The target was a nuclear transport factor 2 family protein from Streptomyces: MAPAPQETVDLLNDYFGALEAKDFDRLRAFYADDVTLTFANHPTITGADHVLALMTDLAGKLERIEHRLLRVWQEGDGVVILEVRCVYHLNDGGVIEITACSVFAITDGKLADLRLYVDHAPVDAVLG

The starting design was a 90-residue minibinder: GITLSQLWRGFIIAATNDEYAPQFLRTLERLEGSPDAAIREYSRFVRRKLRELLALKRELGGGDKARLSRAFIDAAAESIELRDRLKRRQ

Here is the predicted structure of the unmutated complex.
């Protein structure tokens, strides 16, 4: 499995940048219309509007989110594996950092499948 | 215990995951008997909205995706508003 090319890293940074900026119109444009999302052990959902609803709700509960790409690999024709450090800045000034391993499928420059392998319990415990 | 935010996420998942939707509907029906008034009220609301969306999806049979998407967006917004209102009453 090879390190991802720069264009893949740039796309991921642009995607996370849209979420961090709370630019939800731009964020939605990264998703294929029928994108699938599997978050942690939750059942898979389908649809750009449904994925966006989850992301906007999470972002709205936080002062800000930072994503730091640690390592990014690409396997073959658009399967991307990334280690991401997520920094959650809470509205009360608290900070929670977690690390996720994610597997994305990228098709025609769009995110088609998002699998987020993360222990989100520390964040869920404070957000309710 | 289950939270209002967890119920909202379950609704979003169930609206697009036909395998998950039946068990979530059963969970909502059970929670309509919860001793927690906010959980009862929210579960009743979400169950009604989910059933309406699933019925619309069945009626449309894969067509008119724009109408289904608008119905989802409206239901999701209403469910957030109710969740937040119920949280404020605590």
């Amino acid at each position: 499995m090879a390190p991802a090319p720069q264009e893949t890293v740039d796309l991921l940074n642009d995607y996370f940048g849209a979420l961090e900026a709370k630019d939800f119109d731009r964020l939605r444009a990264f998703y294929a219309d029928d994108v699938t999302l599997t978050f942690a052990n939750h059942p898979t959902i389908t649809g750009a509007d449904h994925v966006l609803a989850l992301m906007t709700d999470l972002a709205g509960k936080l002062e800000r989110i930072e994503h730091r790409l640690l390592r990014v690999w690409q396997e073959g024709d658009g399967v991307v594996i990334l280690e991401v450090r997520c920094v959650y800045h809470l509205n009360d000034g608290g900070v929670i950092e977690i690390t996720a391993c994610s597997v994305f499928a990228i098709t025609d420059g769009k995110l088609a499948d998002l699998r987020l392998y993360v222990d989100h319990a520390p964040v869920d415990a404070v957000l309710g | 215990g289950i939270t209002l935010s967890q119920l909202w996420r379950g609704f979003i998942i169930a609206a697009t995951n036909d395998e998950y939707a039946p068990q979530f509907l059963r969970t909502l029906e059970r929670l309509e008997g919860s001793p927690d008034a906010a959980i009862r009220e929210y579960s009743r609301f979400v169950r009604r909205k989910l059933r309406e969306l699933l019925a619309l999806k069945r009626e449309l049979g894969g067509g008119d995706k724009a109408r289904l998407s608008r119905a989802f967006i409206d239901a999701a917004a209403e469910s957030i508003e109710l969740r937040d209102r119920l949280k404020r009453r605590q």

The site comprised the target's strand residue Phe39, a loop from His42 to Thr46, a helical face bearing Asp49, His50, Ala53, Leu54, Asp57 and Lys61, and the terminal residues Leu127 and Gly128. The binder met it chiefly through helices 1 and 4. None of these binders was made or assayed; all structures and outcomes were computed.

## Round 1: F72Y

F72Y added a hydroxyl to the binder's Phe72, which lay in helix 4 against target Asp49, His50 and Ala53. The variant was predicted to bind far less avidly than the starting design. No reliable pose emerged, perhaps because the hydroxyl lacked room.

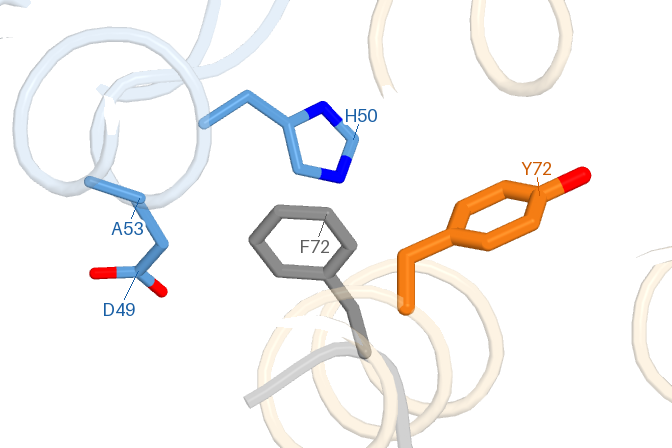
F72Y is shown with the old side chain gray, the new one orange, and target Asp49, His50 and Ala53 blue. Dashes in these pictures mark polar contacts in a single prediction; the text follows the consensus of the predictions, so the two can differ.

## Round 2: I13V

I13V shortened the binder's Ile13, which reached from helix 1 to target Pro43 and Ile45. Modelled binding appeared diminished. The pose was uncertain, but valine may have covered this nonpolar patch less fully.

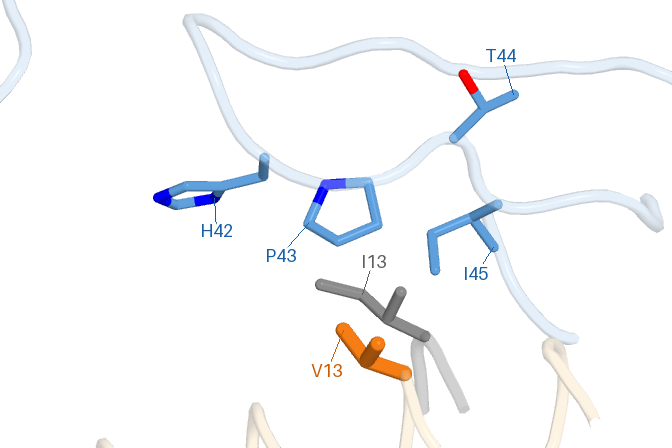
I13V is shown beside target His42, Pro43, Thr44 and Ile45.

## Round 3: W8E

W8E put a carboxylate in place of the helix 1 indole that covered target Ala53, Leu54 and Asp57. The binder was expected to bind about as tightly. It adopted a different pose, however, with its Glu8 grazing target Asp49, so the tie did not make the residues interchangeable. The mutation was not kept.

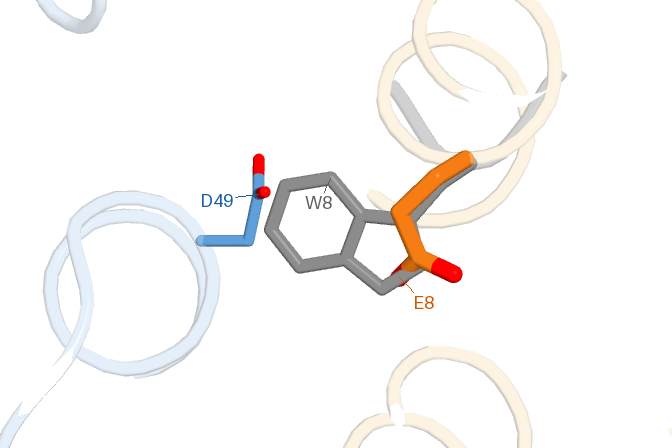
W8E is shown near target Asp49, with the old binder laid onto the new pose.

## Round 4: I13M

I13M replaced the branched side chain against target Pro43 and Ile45 with a longer, flexible one. Much weaker binding was computed. The variant could not be placed with confidence, suggesting that hydrophobicity without isoleucine's shape was insufficient.

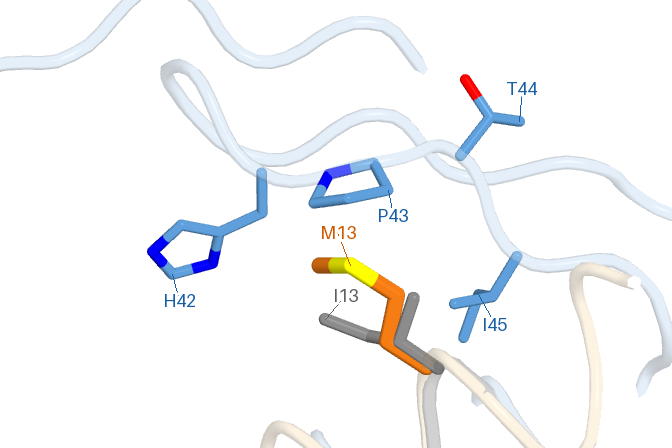
I13M, overlaid on the earlier pose, is shown with target His42 through Ile45.

## Round 5: T3S

T3S removed a methyl group from the binder's loop residue Thr3, which brushed target Gly128. The variant was predicted to bind less avidly than the running best. Its pose was unsettled, and so light an original contact offered little explanation.

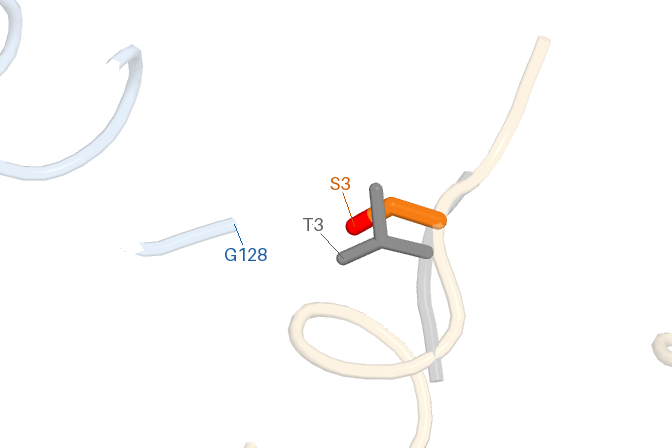
T3S is shown beside target Gly128.

## Round 6: S5N

S5N changed the helix 1 serine that hydrogen-bonded to target Lys61 and the Gly128 backbone. Predicted binding was greatly enhanced, and the variant became the running best. The binder's Asn5 kept those bonds, added one to the target's Leu127 backbone and rested against Gly128. The longer amide probably reached the end of the target chain more easily.

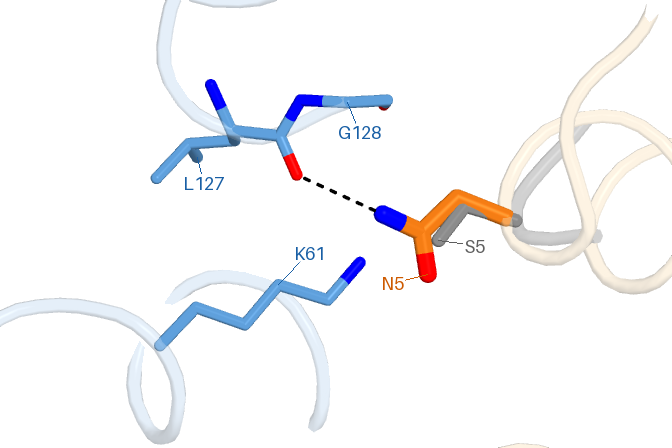
S5N is shown with target Lys61, Leu127 and Gly128.

## Round 7: R9F

R9F replaced the helix 1 arginine that leaned on target His42. The binder was expected to bind more tightly, and the mutation joined S5N in the running best. Its Phe9 contacted target Phe39, His42 and Leu54. Burial of this largely nonpolar surface apparently outweighed the loss of the bond from binder Asn5 to target Lys61.

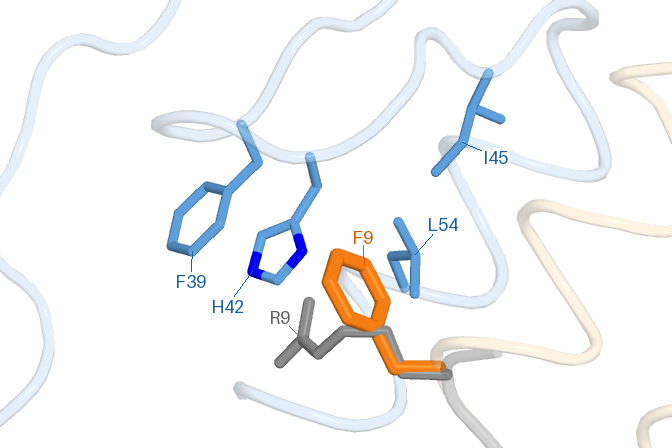
R9F is shown among target Phe39, His42, Ile45 and Leu54.

## Round 8: F72Q

F72Q exchanged the ring against target Asp49, His50 and Ala53 for a flexible amide. Computed binding was far weaker. No dependable pose was found; glutamine presumably could not supply the ring's broad packing surface.

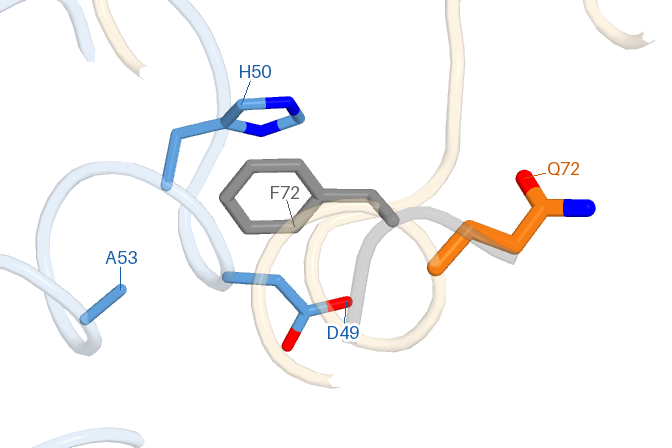
F72Q, overlaid on the earlier pose, is shown with target Asp49, His50 and Ala53.

## Round 9: R83Y

R83Y altered the helix 4 arginine that formed a salt bridge with target Asp57 near the like charge of Lys61. The variant was predicted to bind much less avidly than the running best. Its Tyr83 lay against target Lys61 and hydrogen-bonded to the Leu127 backbone. Binder Asn5 traded hydrogen bonds and Ile80 met target Asp57, while binder Thr16 lost hold of target Thr46. The new contacts apparently could not repay that loss and the missing salt bridge.

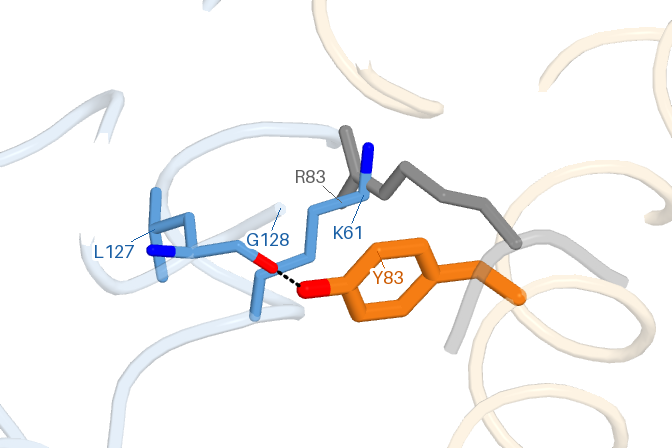
R83Y is shown with target Lys61, Leu127 and Gly128, the old binder laid onto the new pose.

## Round 10: K87D

K87D reversed the charge of a helix 4 residue that skimmed target Leu127. Modelled binding appeared diminished. The binder's Asp87 found no steady partner. Its Asn5 regained target Lys61 but lost the bond to Gly128, its Thr3 slipped off that glycine, and its Trp8 left target Ala53. The cost may therefore have been indirect.

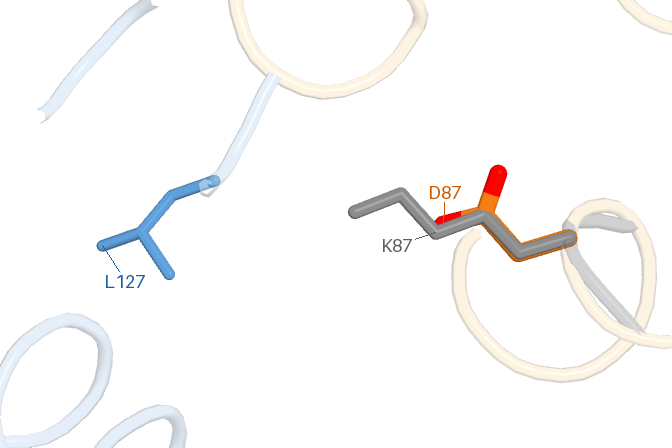
K87D is shown near target Leu127.

## Round 11: N5L

N5L substituted leucine for the asparagine bonded to the target backbone at Leu127 and Gly128. The binder was expected to bind far less tightly. Its placement was unresolved, probably because leucine, although similar in size, offered no side-chain hydrogen bonds.

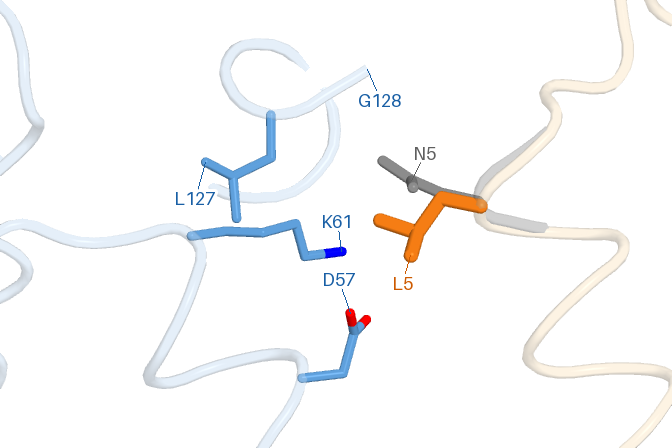
N5L, overlaid on the earlier pose, is shown with target Asp57, Lys61, Leu127 and Gly128.

## Round 12: F9W

F9W enlarged the ring seated against target Phe39, His42 and Leu54. Weaker binding was computed. The binder's Trp9 retained those partners, and its Ile13 gained target His42. The contacts did not explain the decline, though the bulkier indole may have fitted less comfortably.

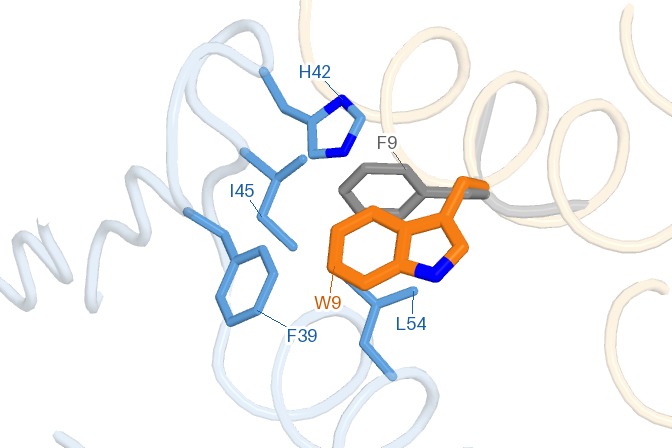
F9W is shown among target Phe39, His42, Ile45 and Leu54.

## Round 13: F72N

F72N placed a short amide where the ring had spanned target Asp49, His50 and Ala53. The variant was predicted to bind far less avidly than the running best. Its Asn72 reached only His50. Near target Lys61, binder Asn5 regained its bond and Lys87 brought a like charge close. Lost packing seemed the likeliest cause.

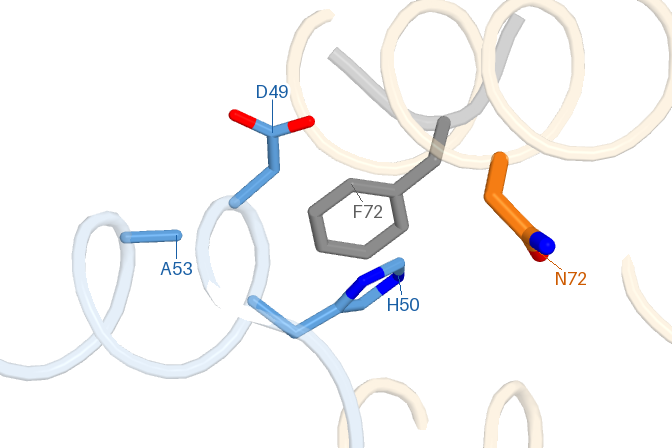
F72N is shown with target Asp49, His50 and Ala53.

## Round 14: F9M

F9M substituted a flexible thioether for the ring touching target Phe39, His42 and Leu54. Modelled binding appeared essentially unaffected, and phenylalanine stayed. Methionine met the same residues, while binder Ile13 gained target His42, suggesting that nonpolar fit mattered more than aromaticity.

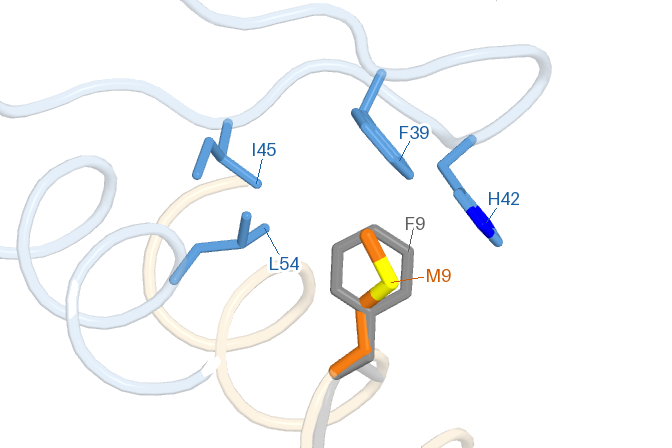
F9M is shown among target Phe39, His42, Ile45 and Leu54.

## Round 15: I13W

I13W introduced an indole where isoleucine had rested on target Pro43 and Ile45. The binder was expected to bind much less tightly. No trustworthy pose resulted. Together with valine and methionine, tryptophan pointed to a narrow tolerance of size and shape.

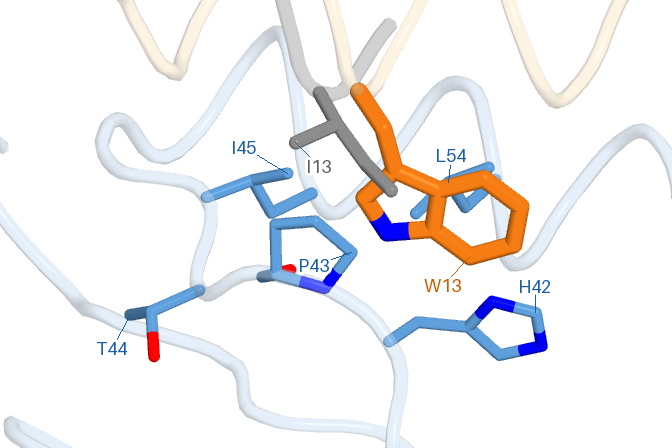
I13W, overlaid on the earlier pose, is shown with target His42 through Ile45 and Leu54.

## Round 16: T16S

T16S trimmed the helix 1 threonine that touched target Thr46 and His50 and hydrogen-bonded to the Thr46 backbone. Tighter binding was computed, and the mutation was carried forward. The binder's Ser16 preserved these interactions and also met target Ile45. Losing the methyl group may have allowed a closer approach to the loop.

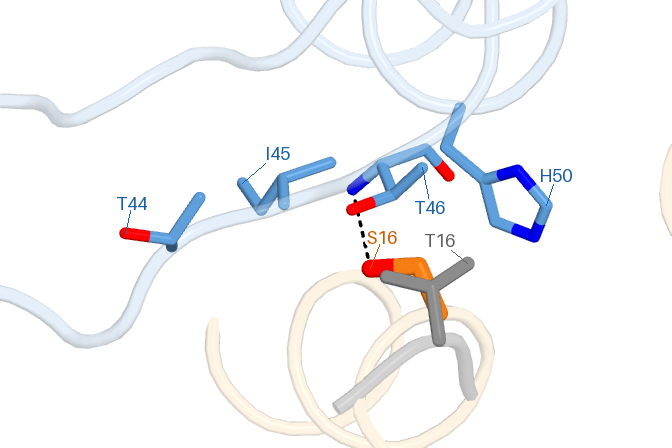
T16S is shown with target Thr44, Ile45, Thr46 and His50.

## Round 17: K49Q

K49Q neutralized the binder's Lys49, a helix 3 residue without lasting target contact. The variant was predicted to bind about as well as the running best and was not retained. Glutamine likewise found no partner, consistent with a position outside the interface.

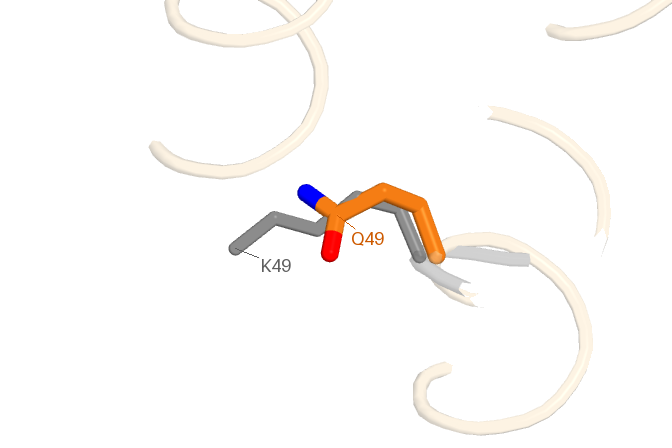
K49Q is shown with no target residue near enough to draw.

## Round 18: A15E

A15E extended a helix 1 alanine that lightly touched target His50. Predicted binding was about the same, and the running best stood. The binder's Glu15 hydrogen-bonded to target His50, while its Lys87 approached target Lys61. Desolvation or repulsion between the lysines may have offset the new bond.

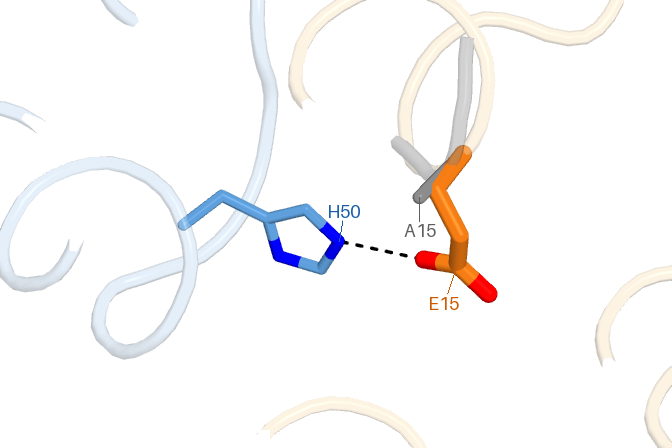
A15E is shown beside target His50.

## The design and its interface

The best design combined S5N, R9F and T16S. It had a confidently modelled interface and was predicted to bind far better than the start.

Its sequence was: GITLNQLWFGFIIAASNDEYAPQFLRTLERLEGSPDAAIREYSRFVRRKLRELLALKRELGGGDKARLSRAFIDAAAESIELRDRLKRRQ

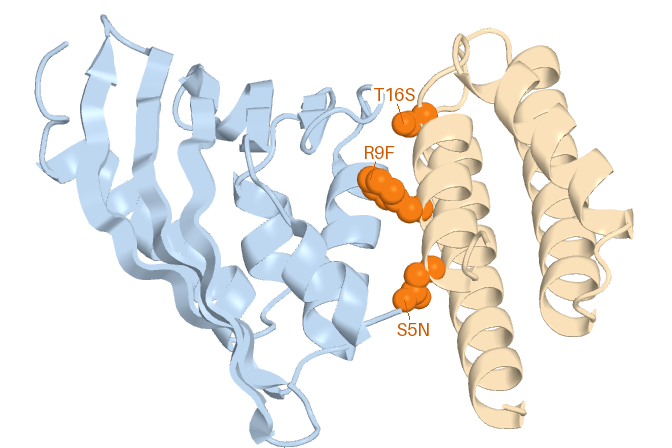
The final complex is shown with the target pale blue, the binder pale orange, and the S5N, R9F and T16S side chains as orange spheres.

The predictions favored a fitted nonpolar face on binder helix 1: phenylalanine or methionine at position 9 against target Phe39, His42 and Leu54, and isoleucine at 13 against target Pro43 and Ile45. Binder Trp8 and Ile12 extended this face, although the former could be replaced with a change of pose and the latter was never varied. At either end, small polar residues bonding to the target backbone were preferred: asparagine at 5 for Leu127 and Gly128, and serine at 16 for Thr46. On helix 4, the models favored phenylalanine at 72 across target Asp49, His50 and Ala53, and arginine at 83 opposite target Asp57.

The predictions argued against reshaping binder position 13, making 72 more polar, removing the hydrogen bonds at 5 or the salt bridge at 83, and placing tryptophan at 9, serine at 3 or aspartate at 87. Added contacts alone did not ensure tighter predicted binding.